A largely helical patch on this bacterial SPOR domain-containing protein posed a mixed chemical problem: an exposed leucine, a proline and a glycine lay among acidic and basic side chains. A binder had to cover the nonpolar part without burying charges unpaired. All structures here were predicted, and changes in binding were judged by a computer model rather than by experiment.

Target sequence: MIIFMSYDNALAASKQVVGLLRTEGYKIEYLKVEIVKNKNGFFIEASSEMDPLMAGRFRHLLKEYTKTYRKYISI

Starting 71-residue minibinder: MIQEVILAILRKLAPMAPDPKLVYQYLDSGERLVREIKEGERTGAPADEIRGAYTRLKTAIMLSIDEIKAQ

Predicted complex (target, then binder):
Amino acid sequence: MIIFMSYDNALAASKQVVGLLRTEGYKIEYLKVEIVKNKNGFFIEASSEMDPLMAGRFRHLLKEYTKTYRKYISI
Amino acid sequence: MIQEVILAILRKLAPMAPDPKLVYQYLDSGERLVREIKEGERTGAPADEIRGAYTRLKTAIMLSIDEIKAQ
Repeated sequence: MIIFMSYDNALAASKQVVGLLRTEGYKIEYLKVEIVKNKNGFFIEASSEMDPLMAGRFRHLLKEYTKTYRKYISI
Repeated sequence: MIQEVILAILRKLAPMAPDPKLVYQYLDSGERLVREIKEGERTGAPADEIRGAYTRLKTAIMLSIDEIKAQ
């Protein structure tokens, strides 16, 4: 599970990944994205009943994002 | 189609994944895409639509593999 230190970091990551999905031709209006707080920080939940592949692609791209921008996910 | 063979193999491996339900969702999407490709080729659908379906089929296969390999 990917944990962000702040809401703004999670929001920035989610916006970037949604933009990538849009450029890949996904209908992002069917994507549900939520930023959820727990005791460790903020994490992102993504789902789509209409297009489960889009939700899966979102999670994959989010992992790639966090490998590149480690300073955004934790210290 | 080679992708049909790949999907069948992955379906047999899906119970080994940490989240088999998610793998089944990806594989079901992949099987639907195989049917769409076959129908599109049979009826002469635009080449870009068929190419798009193949791209999404590749995504379904790759996501399934990643979930099966996850710890």

Residues belong to the binder unless labelled as the target's. Initially, Y26 and S29 on helix 2 and A60 and L63 on helix 3 surrounded target L53. Y26 and L63 also covered target G56, and Y26 hydrogen-bonded to target R59. R56 lay against target Y26 and formed a salt bridge with target D51.

## Round 1

A45->G/G52->K was favored by the calculation and became the incumbent. Neither loop position 45 nor helix 3 position 52 made steady target contact before or after, though T59 now packed against target L53. The contacts left the gain largely unexplained.

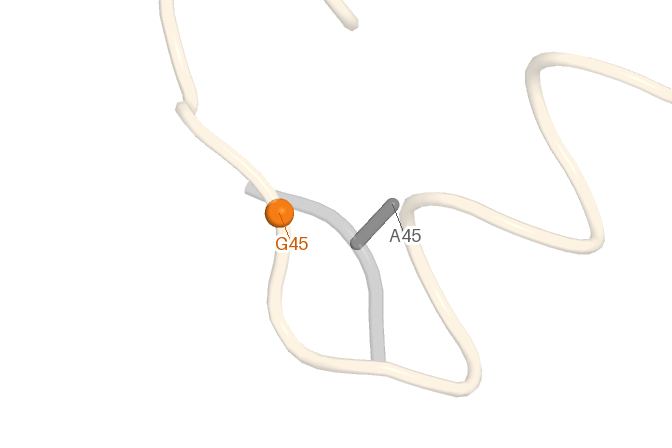
A45->G, with no target residue near enough to draw; close-ups show old side chains gray, new ones orange and target residues blue. In every panel, a dashed line is a polar contact in that particular model; some don't hold up in repeat predictions, and the text doesn't count them.

## Round 2

L33->M/R56->V was strongly disfavored, leaving no reliable pose. L33 on helix 2 had only grazed target L53, so the likelier cause was valine, which could not replace the arginine's salt bridge to target D51.

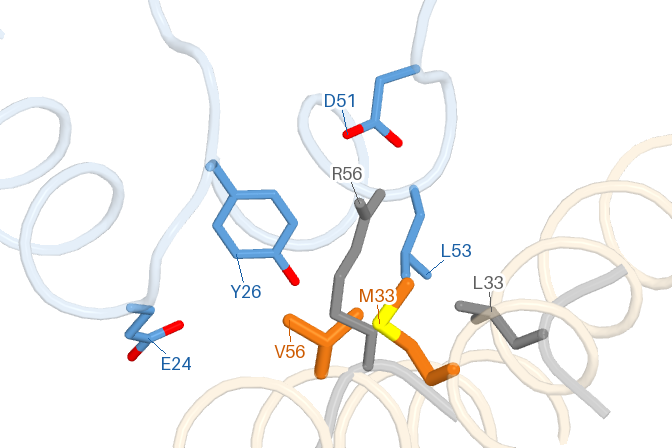
L33->M/R56->V with target E24, Y26, D51 and L53.

## Round 3

The calculation went heavily against Q25->R/A60->L and could not place the binder with confidence. Q25 on helix 2 had brushed target P52, while A60 sat against target L53, where leucine may have been too bulky.

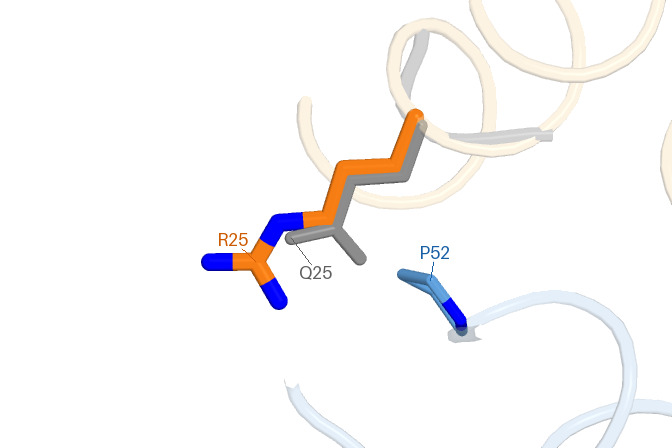
Q25->R, overlaid on the earlier pose, beside target P52.

## Round 4

T59->S/L63->N was also strongly disfavored, with no dependable pose. T59 had rested on target L53 and R57, and L63 on target G56. A glycine exposes the helix surface to a nonpolar partner, a role that probably suited asparagine poorly.

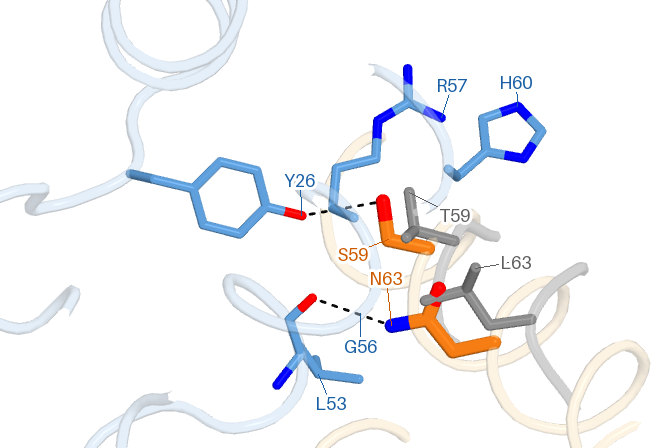
T59->S/L63->N near target L53, G56 and R57.

## Round 5

L22->A/L63->Y was strongly favored and became the incumbent. Alanine on helix 2 gave up a glancing contact with target R59. Where L63 had covered target G56, tyrosine spanned target L53, G56, R57 and H60 and hydrogen-bonded to target R57.

Elsewhere, K52 reached target E24, and R56 gained a hydrogen bond to that residue's backbone and contact with target G25. Y26 lost its contacts with target G56 and R59, and T59 loosened from target L53. Either mutation could have driven the gain.

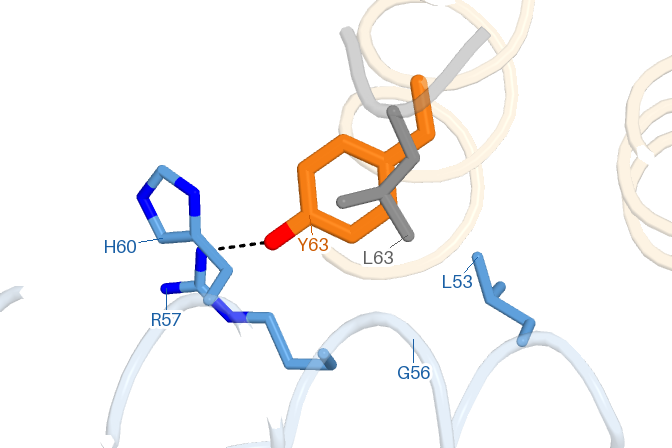
L63->Y with target L53, G56, R57 and H60.

## Round 6

K12->G/T59->S was disfavored. Position 12 on helix 1 had no steady contact either way, and serine lost threonine's light touch on target Y26, L53 and R57. The pose shifted: D19 paired with target R59, but K52 left target E24, and R56 lost its backbone hydrogen bonds to target E24 and G25.

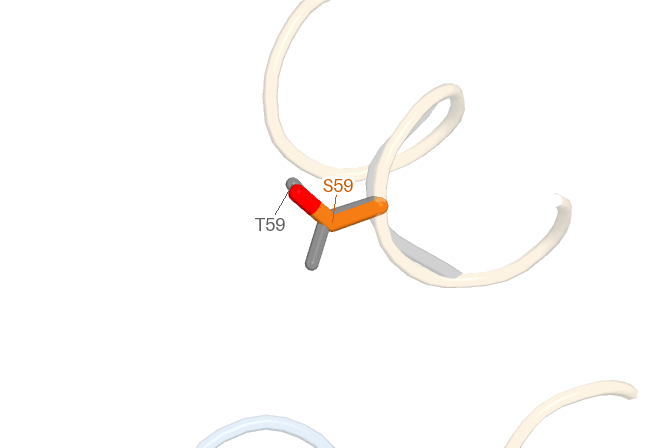
T59->S, with the old binder overlaid on the new pose and no target residue in range.

## Round 7

L33->F/R56->F fell far behind the incumbent, yielding no trustworthy pose. L33 had been marginal, but R56 had donated hydrogen bonds to the backbone of target E24 and G25, which a phenyl ring cannot do.

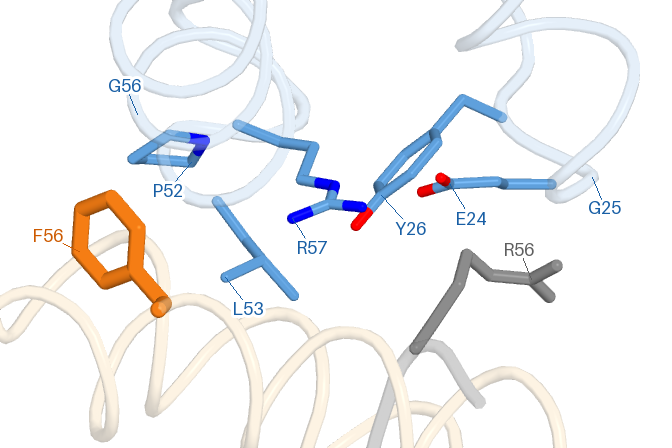
R56->F, overlaid on the earlier pose, near target E24, G25 and Y26.

## Round 8

Y26->V/K52->R was heavily disfavored, and its placement was uncertain. Y26 had packed against target L53, and K52 against target E24. Arginine preserved the charge, so suspicion fell more on valine, which is short and less comfortable in a helix.

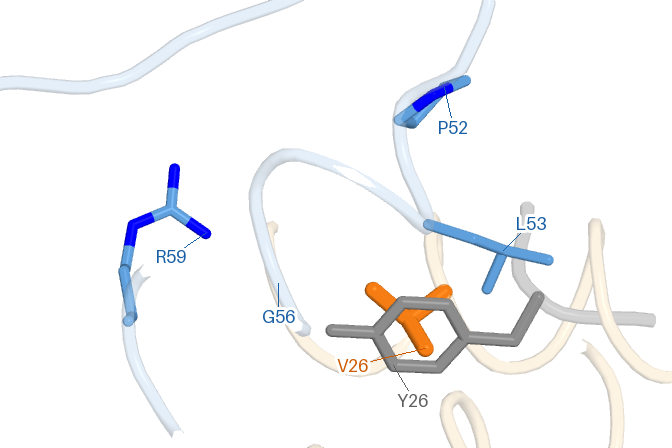
Y26->V facing target P52, L53, G56 and R59.

## Round 9

The calculation disfavored Y24->R/T59->S. Position 24 on helix 2 made no steady contact with either side chain, and serine again lost touch with the target. In the shifted pose, D19 paired with target R59, and K21 and Q25 engaged target E49. These gains apparently did not repay the loss of the K52 contact and R56 hydrogen bonds at target E24 and G25.

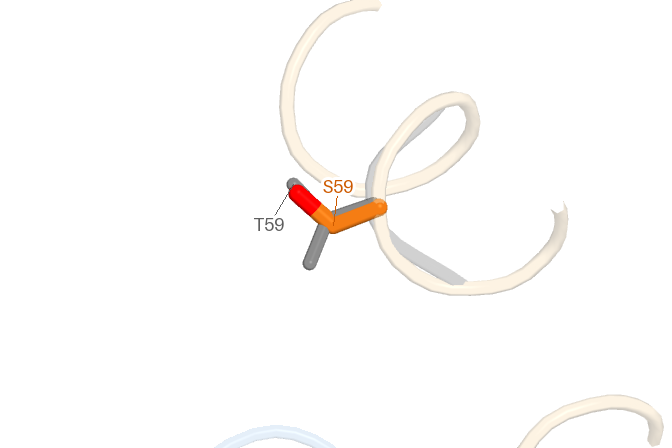
T59->S, with the old binder laid onto the new pose and no target residue close by.

## Round 10

T59->S/Y63->L was favored and took over as incumbent. Serine lightly touched target E24, Y26, L53 and R57. The restored leucine covered target G56 and R57, giving up tyrosine's hydrogen bond and wider reach. Meanwhile, Y26 settled onto target P52 and G56, and T55 onto target E24.

The smaller pair may have let the helices seat better. Tyrosine was evidently dispensable, and since T59->S had appeared in three disfavored variants, its effect seemed to depend on the accompanying mutation.

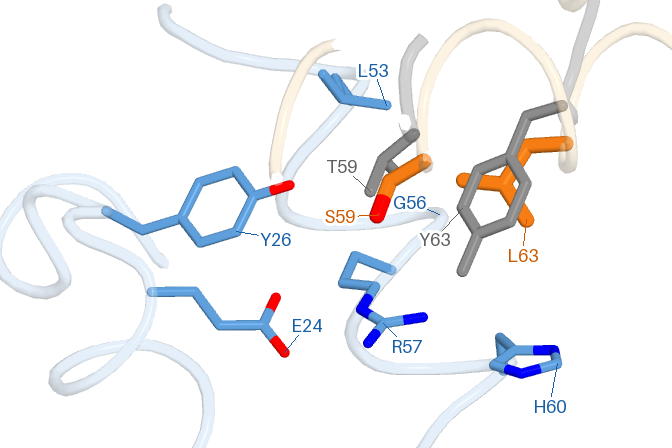
T59->S/Y63->L with target E24, Y26, L53, G56, R57 and H60.

## Round 11

L33->F/L63->F was strongly disfavored and produced no convincing pose. L63 had covered target G56 and R57, while L33 only skimmed target L53. Because tyrosine had fitted at 63 earlier, ring size alone was a poor explanation; the missing hydroxyl, the changed neighbor at 59 or F33 could have mattered.

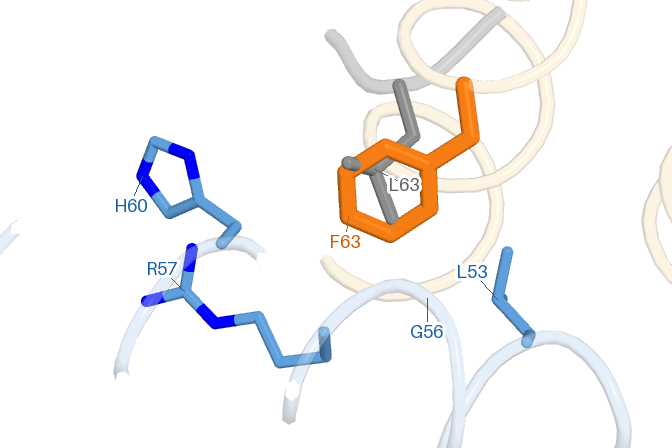
L63->F beside target L53, G56, R57 and H60.

## Round 12

The calculation came down hard on R56->L/L63->M, finding no reliable pose. Methionine kept a nonpolar side chain for target G56 and R57, but leucine could not supply R56's hydrogen bond to the target E24 backbone, plausibly the greater loss.

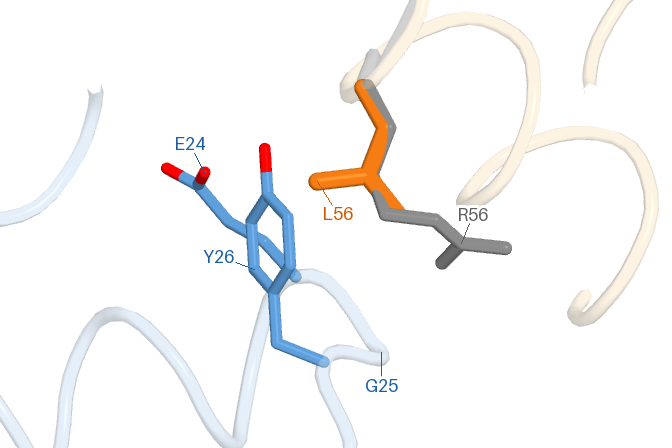
R56->L, overlaid on the earlier pose, with target E24, G25 and Y26.

## Round 13

S59->P/L63->R was disfavored by a wide margin, without a settled pose. Proline probably disrupted helix 3 where serine had skimmed the target, and arginine replaced the leucine against target R57 with a like charge.

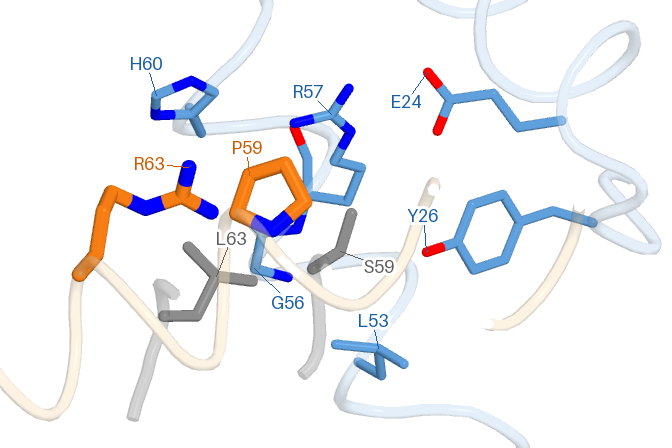
S59->P/L63->R, overlaid on the earlier pose, near target L53, G56 and R57.

## Round 14

R56->Q/S59->Y fared far worse in the calculation, and no pose was dependable. Glutamine can donate hydrogen bonds but lacks the reach and charge R56 had brought to target E24, G25 and Y26. Tyrosine may also have crowded serine's place near target L53 and R57.

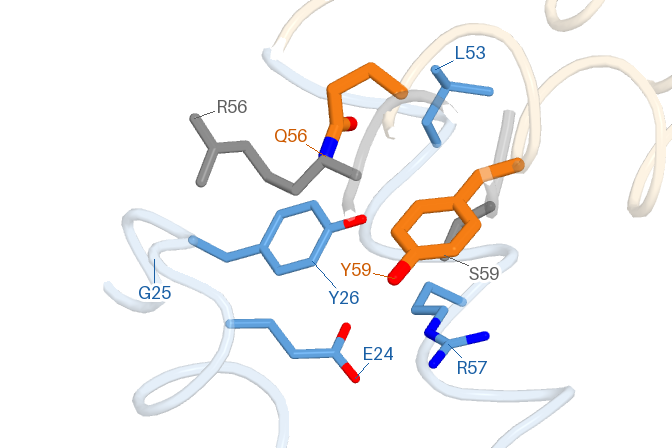
R56->Q/S59->Y with target E24, G25, Y26, L53 and R57.

## Round 15

S59->I/M62->F was strongly disfavored. Isoleucine grazed only target Y26, while phenylalanine gave position 62 on helix 3 a new contact with target H60. The early polar links from Y26 to target R59 and from R56 to target D51 returned, but Q25 and Y26 left target P52, and K52 left target E24. The added bulk may have unseated the binder.

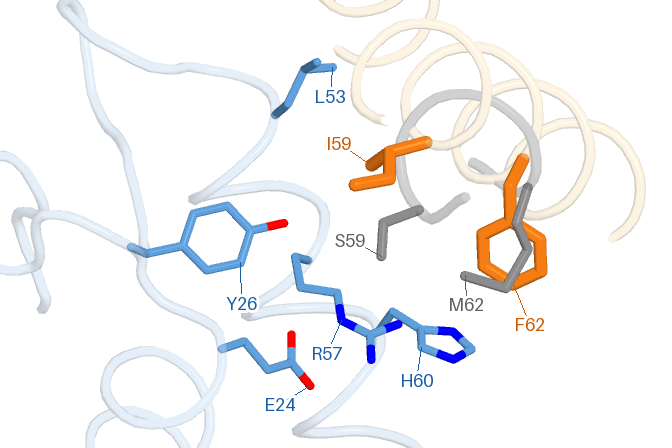
S59->I/M62->F near target Y26, L53, R57 and H60.

## Round 16

Y26->E/A60->E was heavily disfavored, with no credible pose. Y26 had covered target P52, L53 and G56, and A60 had abutted target L53. Burying two carboxylates on that nonpolar patch was probably costly, despite the target's nearby arginines.

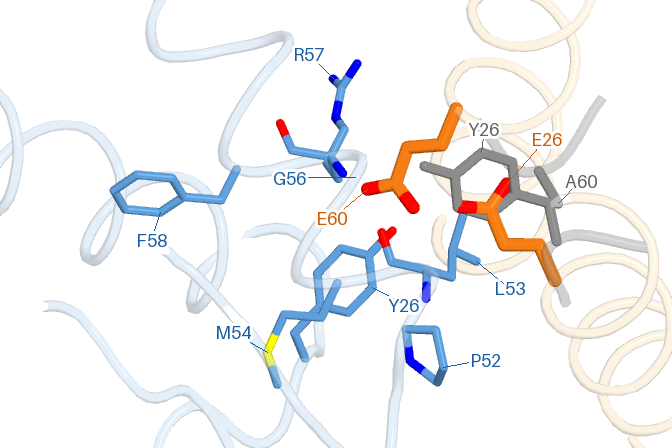
Y26->E/A60->E, overlaid on the earlier pose, around target P52, L53, G56 and R57.

## Round 17

The calculation strongly disfavored L33->E/R56->K. Glutamate lost the faint contact with target L53. Lysine still lay against target G25 and Y26, but hydrogen-bonded to the backbone of target G25 instead of target E24, and L63 left target R57. Charge alone may not have replaced arginine, though E33 could share the blame.

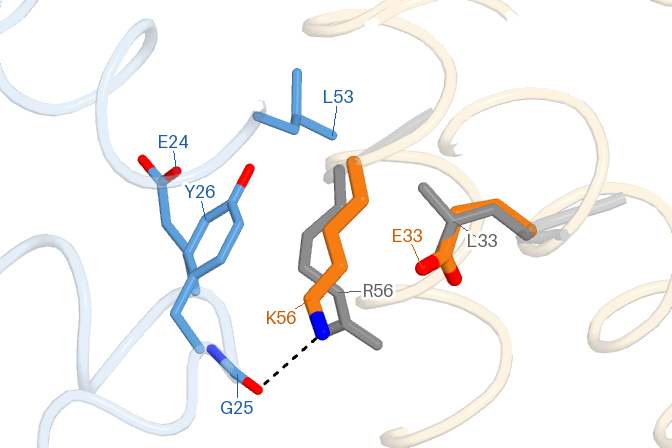
L33->E/R56->K with target E24, G25, Y26 and L53.

## What the predictions favor

The best design came from round 10 and carried L22->A/A45->G/G52->K/T59->S. Its interface was confidently modelled, and the calculation strongly favored it over the start.

Final sequence: MIQEVILAILRKLAPMAPDPKAVYQYLDSGERLVREIKEGERTGGPADEIRKAYTRLKSAIMLSIDEIKAQ

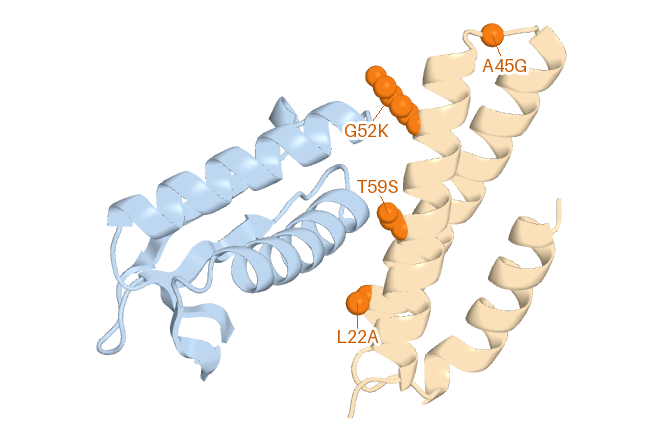
The final complex, with the target pale blue, the binder pale orange and side chains differing from the start as orange spheres.

The predictions favored close, uncharged cover over target P52, L53 and G56: an aromatic Y26, small S29 and A60 against target L53, Q25 on target P52, and leucine at 63 over target G56 and R57, where tyrosine also served. Beside this patch, they favored R56 lying along target G25 and Y26 and hydrogen-bonding to the target E24 backbone, with K52 and T55 against target E24. Position 59 did best small, as serine or threonine depending on context.

Every variant that replaced R56 was strongly disfavored, as were those with bulk or proline at 59, larger residues at 60, valine or glutamate at 26, or asparagine or arginine at 63. Since mutations always came in pairs, these are predicted patterns to avoid, and no single substitution was shown to be responsible.